The site on this helix-turn-helix transcriptional regulator from Pseudomonas posed a mixed chemical problem. A helix with small and aromatic side chains ran into an arginine-rich loop, with glutamates nearby, so an antibody Fv had to cover nonpolar surface while accommodating both kinds of charge. Every structure and binding outcome described here was computed, with no experimental measurement behind it.

Target sequence: MSAVEATPITGTQVNFLRIAKVREITGMGTTFIYTEMAAGRFPRQRKIGRRAVAWREDEVRAWQAEKEAAANQEA

Starting Fv: VH: EVQLVESGGGLVQPGGSLRLSCAASGFTSSFGSVHWVRQAPGKGLEWVASIYRVSGSTSYADSVKGRFTISADTSKNTAYLQMNSLRAEDTAVYYCARIPETSSLDESPLGFDYWGQGTLVTVSS VL: DIQMTQSPSSLSASVGDRVTITCRASQSDDINISAWYQQKPGKAPKLLIYSTTTLQSGVPSRFSGSRSGTDFTLTISSLQPEDFATYYCQQFSPSPTFTFGQGTKVELK

This is the structural model for those sequences.
């Protein structure tokens, strides 16, 4: 019998990033981020409060990884 | 060549339903988004609904919210607009359109670069 | 929601004229980005300008787009016979919605 975990515990915190941190992480400006989001090429915002929106960090990091991989293929 | 072809238009009574289809061909991958834009006879363009195929996110104009549902079938490379509780003011030519599916860190295109030919929906007694 | 007020609703011009069409967004958002479309009778719209100032491939260089604050402008530097058509501006909001102007019909004087 394999000792593989059958029921993973999702104790990892989902981090939310506001626009300032998204800009810092991605190196992209506000206009680019919102343009790509409206076009469906960037992760959508999530509502985290009545008037607060943010992005999931895991989704932003996945987007970065995808862009980094695409750039390496064209190099 | 890239093509978008709408179908499913026709004559329907008020309160009725229709389902429009937007079939895409010539794309190298599944199109990333589909947008429905309508034009009433002699009037301007009105955005109706959008679907982003990767995320599954949808967006609707206030005028159709709760009555229209946009969906997609990636296996058929086709998007759909289910129109319920139709009203006379929904009479229009319905176009499907797309936004460029790719971008770069240097270029972020946002505009409907391909349109279908349109399909006419007439809501009349 | 952002409203776009397009002006003029129509204009008469001669071949060779400089034509200017303006759209004003109702709100000054950080993300005021527009596109411009040409539509001829019985045809689907054709993209001319995207991302406010960028010329779509295959569109003649006499077309240009610009922005000043909430005002977005399409300019045709020297009107040609094939440019008689109706023009629409479009803007998006971040959530995303897409709003068209009411249109400007450019007619032969």
């Amino acid at each position: 019998m394999s000792a593989v975990e059958a029921t993973p515990i999702t104790g990892t915190q989902v981090n939310f990033l506001r626009i300032a941190k998204v800009r810092e992480i991605t190196g992209m400006g506000t206009t680019f981020i919102y343009t790509e989001m409206a076009a469906g090429r960037f992760p959508r915002q999530r509502k985290i409060g009545r008037r607060a929106v943010a992005w999931r960090e895991d989704e932003v990091r996945a987007w970065q990884a995808e862009k980094e991989a695409a750039a390496n293929q064209e190099a | 060549e890239v093509q978008l072809v709408e179908s499913g238009g026709g004559l329907v009574q008020p309160g009725g339903s229709l389902r429009l289809s937007c079939a895409a061909s010539g794309f190298t991958s599944s199109f990333g988004s589909v947008h429905w834009v309508r034009q009433a006879p002699g009037k301007g363009l009105e955005w109706v609904a959008s679907i982003y195929r990767v995320s599954g996110s949808t967006s609707y104009a206030d005028s159709v919210k709760g009555r229209f549902t946009i969906s997609a079938d990636t296996s058929k490379n086709t998007a759909y607009l289910q129109m319920n509780s139709l009203r006379a003011e929904d009479t229009a030519v319905y176009y499907c359109a797309r936004i460029p599916e790719t971008s770069s860190l240097d270029e972020s295109p946002l505009g409907f670069d391909y349109w279908g030919q349109g399909t006419l929906v007439t809501v009349s007694s | 929601d952002i409203q776009m007020t397009q002006s003029p609703s129509s204009l008469s011009a001669s071949v060779g004229d400089r034509v200017t069409i303006t759209c004003r967004a109702s709100q000054s958002d950080d993300i005021n980005i527009s596109a411009w479309y040409q539509q001829k009778p019985g045809k689907a719209p054709k993209l001319l300008i995207y991302s406010t100032t960028t010329l779509q491939s295959g569109v003649p260089s006499r077309f240009s787009g610009s922005r000043s604050g909430t005002d977005f402008t399409l300019t045709i530097s020297s009107l040609q016979p094939e440019d008689f058509a109706t023009y629409y501006c479009q803007q998006f909001s971040p959530s995303p919605t897409f709003t068209f102007g009411q249109g400007t019909k450019v007619e032969l004087k």

Residues are numbered sequentially along each chain, without an antibody numbering scheme. H: and L: mark the heavy and light chains, and unprefixed residues belong to the target. In the starting model, CDR-H3 lay against the helix from F32 to A39 and reached R41, CDR-H2 met A38 to G40 and R44, and the light chain covered T31, Y34, T35 and A38. This design was the first lead, and each variant was made from the current lead and compared with it.

The H:S108->P variant's predicted affinity fell below that of the current lead. This CDR-H3 serine had rested against F32, T35 and E36 and hydrogen-bonded to E36. Proline cannot donate a hydrogen bond and restricts the backbone, either of which could have mattered, but the variant could not be placed reliably on the target.

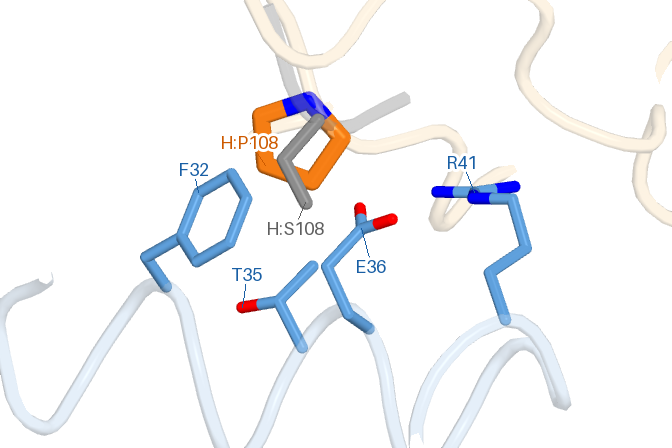
H:S108->P overlaid on the lead's pose near F32, T35, E36 and R41, with the old side chain gray, the new one orange and target residues blue. In every panel, a dashed line is a polar contact in that particular model; the text goes by what most predictions agree on, which may be fewer bonds.

Next to the current lead, H:L110->G was predicted to bind worse. The leucine, also in CDR-H3, had covered T35, A38 and A39, small residues that leave room for an incoming aliphatic group. No dependable pose emerged with glycine, which presumably left that patch uncovered.

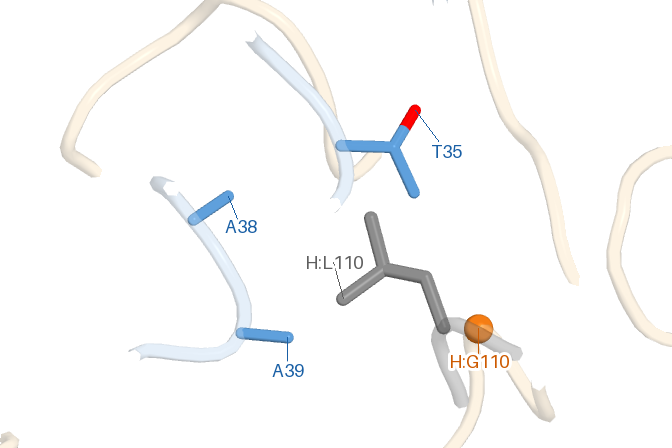
H:L110->G overlaid on the lead's pose beside T35, A38 and A39.

Mutation L:I33->L left the modelled complex about as stable as before, and was not kept. In CDR-L1, isoleucine had contacted T31 and T35, whereas leucine met only T35. The T31 contact apparently contributed little.

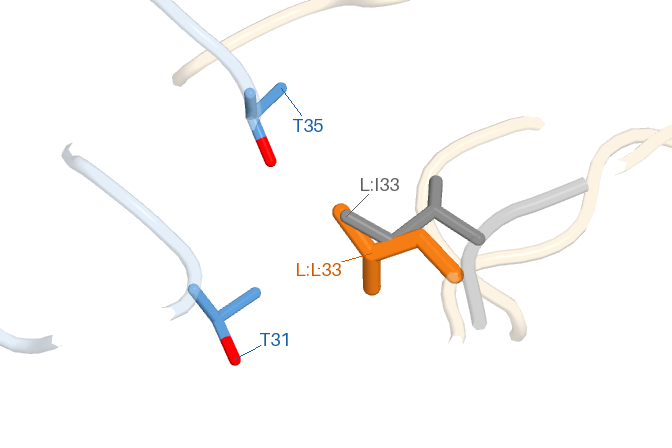
L:I33->L shown with T31 and T35.

For H:Y52->V, the binding prediction was essentially unchanged, so the lead stood. The CDR-H2 tyrosine had lain over A38, A39 and G40 and hydrogen-bonded to the A38 backbone. With valine the pose shifted, placing this position against G40, R41 and F42. H:S33 gained a hydrogen bond to the G40 backbone and H:R53 a salt bridge to E66, while H:S103 lost its bonds to E36 and R41. The gains and losses seem to have cancelled.

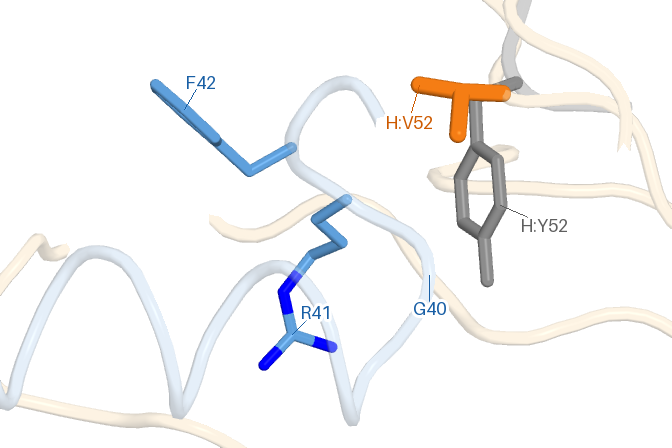
H:Y52->V near G40, R41 and F42, with the old binder overlaid on the new pose.

The affinity of H:L110->K was expected to drop below the lead's. Lysine brought a charge to the spot where leucine had covered T35, A38 and A39, none of which could neutralize it, and the modelling did not settle on a pose. Together with the glycine result, this suggested a need for nonpolar bulk.

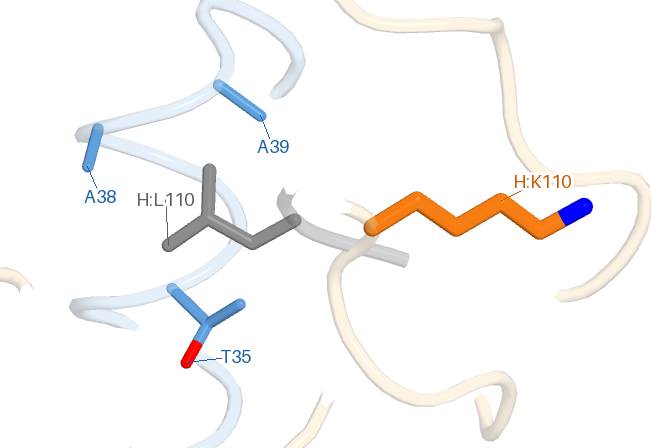
H:L110->K overlaid on the lead's pose beside T35, A38 and A39.

Compared with the lead, H:I99->F bound less well in the prediction. The CDR-H3 isoleucine had touched A39, and the phenylalanine variant had no trustworthy placement. A rigid ring may have been too large for the space beside that alanine.

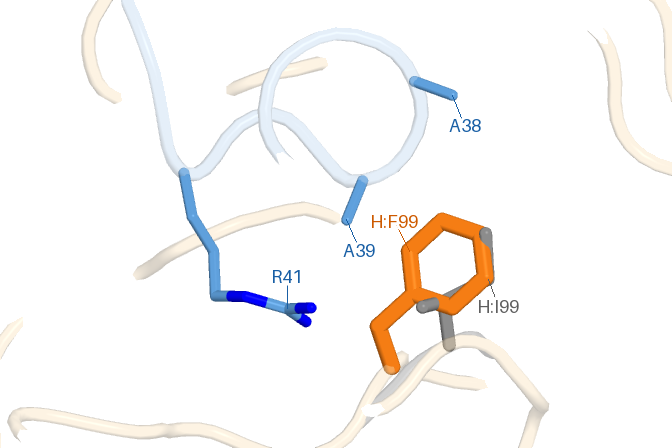
H:I99->F shown with A38, A39 and R41.

The combination H:L105->K/H:S108->K/L:D30->L was computed to destabilize the complex. In CDR-H3, H:L105 had contacted M28 and H:S108 had bonded to E36, while L:D30 in CDR-L1 had no consistent partner. Although lysine might in principle pair with E36, the new charges also faced nonpolar M28 and F32. The resulting pose was uncertain, and no single mutation could be blamed.

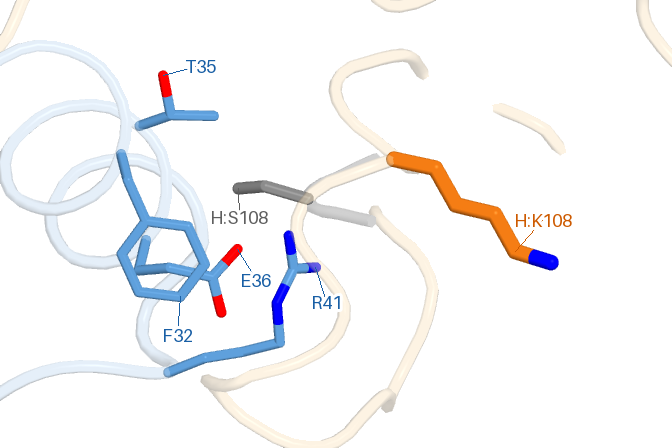
H:S108->K overlaid on the lead's pose near F32, T35, E36 and R41.

For H:T102->D/H:S103->R/H:P109->S, predicted binding weakened. All of these CDR-H3 positions had been near R41: H:T102 grazed it, H:S103 hydrogen-bonded to it and to E36, and H:P109 lay against it and bonded to it through the backbone. Placing arginine next to arginine, or loosening the loop by removing proline, could have been costly. Without a credible pose or separate mutations, these remained possibilities.

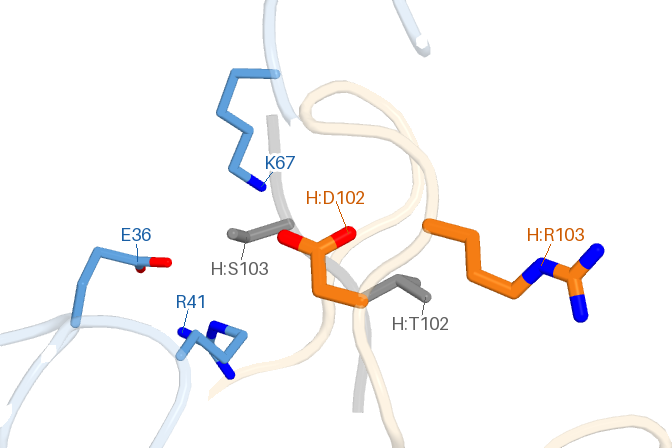
H:S103->R and H:T102->D overlaid on the lead's pose near E36, R41 and K67.

The H:T102->L variant's computed affinity stayed roughly level with the lead's, and it was set aside. Leucine only brushed R41, as threonine had, so the extra nonpolar surface probably found little to bury against.

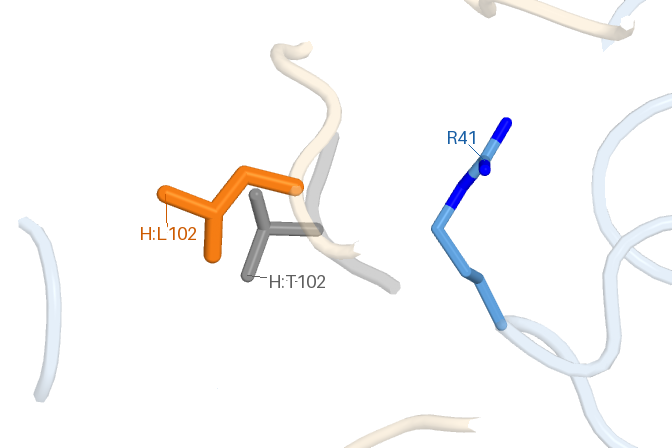
H:T102->L shown with R41.

Against the same lead, H:T102->N/L:I31->V was predicted to bind about equally well, and was also dropped. Asparagine still just skimmed R41. In CDR-L1, the shorter valine retained isoleucine's contact with Y34 but lost T31, which again appeared dispensable.

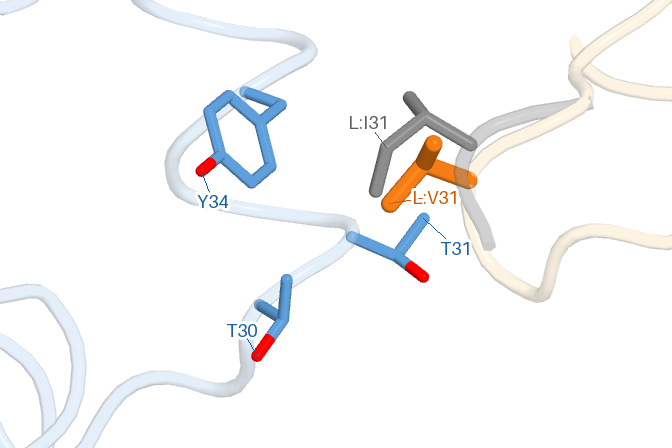
L:I31->V shown with T30, T31 and Y34.

The mutations H:S57->V/H:P100->Q/H:S104->A greatly stabilized the modelled complex, and this variant became the current lead. In CDR-H2, valine gave up serine's hydrogen bond to R44 but still lay against that residue, whose long side chain offers nonpolar surface. In CDR-H3, H:Q100 preserved the backbone bond to R41, and position H:104 went from a faint contact with F32 to one with K67.

Elsewhere, H:S29 and H:S30 of CDR-H1 gained hydrogen bonds to E66, while H:S103 lost its bonds to E36 and R41, and H:Y52 left A39. Engaging E66 plausibly drove the gain, though the credit could not be divided among the mutations.

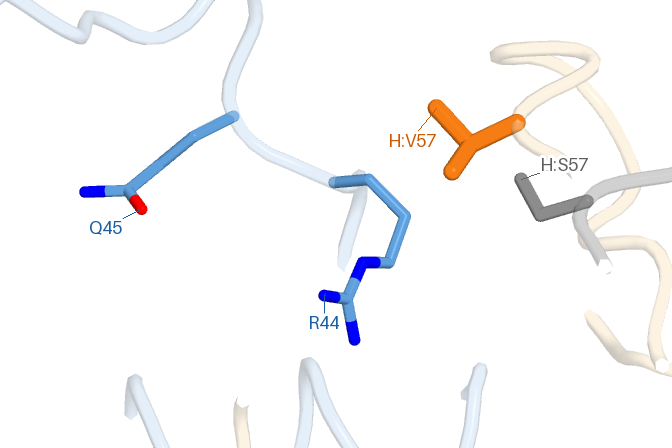
H:S57->V shown with R44 and Q45.

For H:G32->N, the binding prediction was far weaker than for the new lead. The CDR-H1 glycine had made a backbone-to-backbone hydrogen bond with G40, but asparagine held no lasting contact. The pose moved, the serines H:S29 and H:S30 lost hydrogen bonds to E66, and H:F31 came away from R41. Disruption of the CDR-H1 grip probably accounted for the loss, though the contacts did not reveal why asparagine caused it.

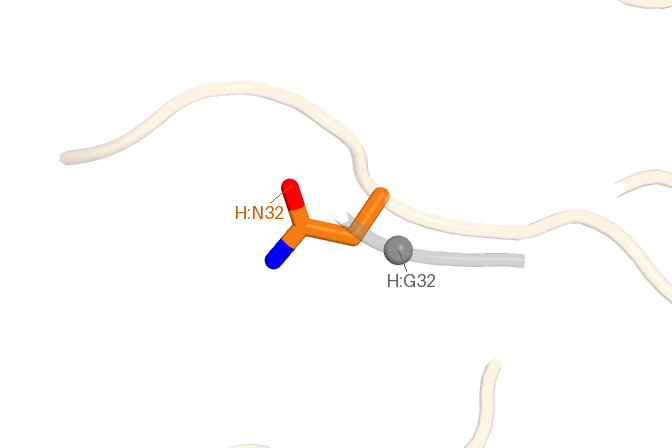
H:G32->N with the old binder overlaid on the new pose, and no target residue near enough to draw.

The H:Q100->G variant's predicted affinity rose above the lead's, and it took over as the current lead. Glycine bonded to R41 through its backbone, just as proline and glutamine had, and H:Y52 lost its packing against A38. These contacts did not explain the improvement.

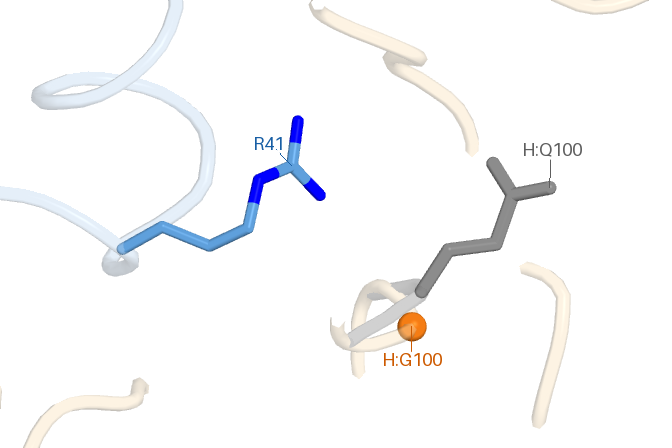
H:Q100->G shown with R41.

Relative to that lead, H:G32->Y/L:P94->I was predicted to bind better, and both mutations were carried forward. Tyrosine kept the backbone bond to G40, so size alone could not explain the asparagine result. In CDR-L3, isoleucine retained the backbone bond to R44 that proline had by then formed, and added contact with Y34, a natural partner for a branched aliphatic group. H:F31 gained packing against E66 and H:S108 against E36, while H:Y52 lost its bond to A38 and H:S55 its contact with R44. The added packing may have helped, but neither mutation was tested alone.

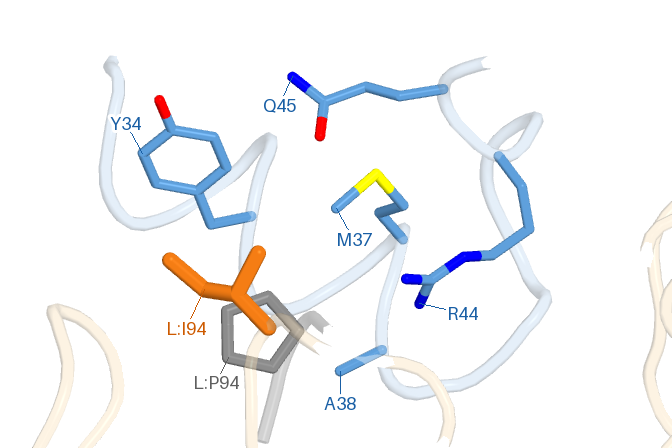
L:P94->I shown with Y34, M37, A38, R44 and Q45.

The CDR-H1 combination H:S29->N/H:F31->W/H:Y32->L severely destabilized the predicted complex and was discarded. Serine's hydrogen bond to E66 dwindled to a glancing contact. Phenylalanine had nestled among R41, P43, A62, W63 and E66, whereas tryptophan made no sustained contact, and leucine lost the bond to G40 and only grazed it. Tryptophan may have been too large for the niche, but its effect was not isolated.

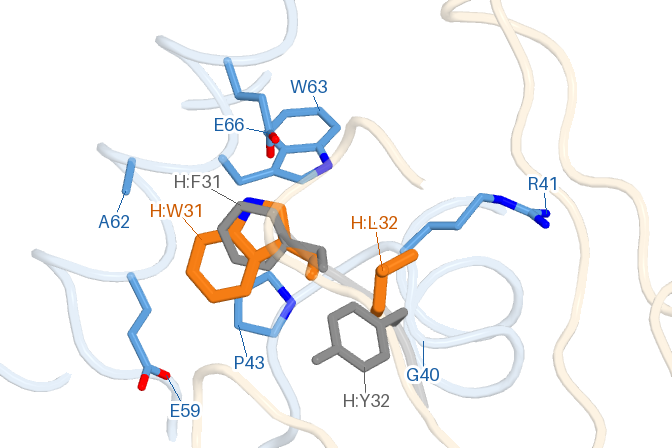
H:F31->W and H:Y32->L shown with G40, R41, P43, E59, A62, W63 and E66.

The best design overall carried H:G32->Y/H:S57->V/H:P100->G/H:S104->A/L:P94->I. It was predicted to bind far better than the starting Fv, with a confidently modelled interface.

Final Fv: VH: EVQLVESGGGLVQPGGSLRLSCAASGFTSSFYSVHWVRQAPGKGLEWVASIYRVSGVTSYADSVKGRFTISADTSKNTAYLQMNSLRAEDTAVYYCARIGETSALDESPLGFDYWGQGTLVTVSS VL: DIQMTQSPSSLSASVGDRVTITCRASQSDDINISAWYQQKPGKAPKLLIYSTTTLQSGVPSRFSGSRSGTDFTLTISSLQPEDFATYYCQQFSISPTFTFGQGTKVELK

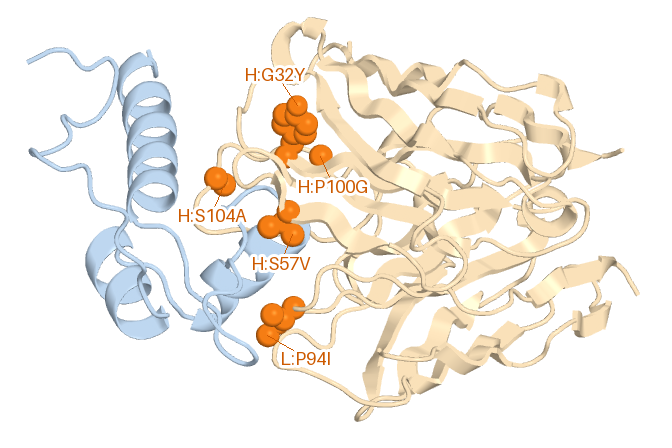
The final complex, with the target pale blue, the binder pale orange and side chains that differ from the start as orange spheres.

For this target, the predictions favored aliphatic cover over T35, A38 and A39, supplied by H:L110 and H:I99, and a small hydrogen-bond donor at H:108 facing E36. They favored backbone bonds to the target's loop, from H:Y32 to G40, H:G100 and H:P109 to R41, and L:I94 to R44. The best models also had serines at H:29 and H:30 bonding to E66, phenylalanine at H:31 beside P43 and W63, and branched nonpolar residues at H:57 against R44 and L:94 against Y34, although these were never tested singly.

The substitutions tried at H:52, H:102, L:31 and L:33 made little predicted difference. The predictions argued against glycine or lysine at H:110, phenylalanine at H:99, proline at H:108 and asparagine at H:32. They also disfavored the combinations that added charges to CDR-H3 or pulled CDR-H1 away from G40 and E66.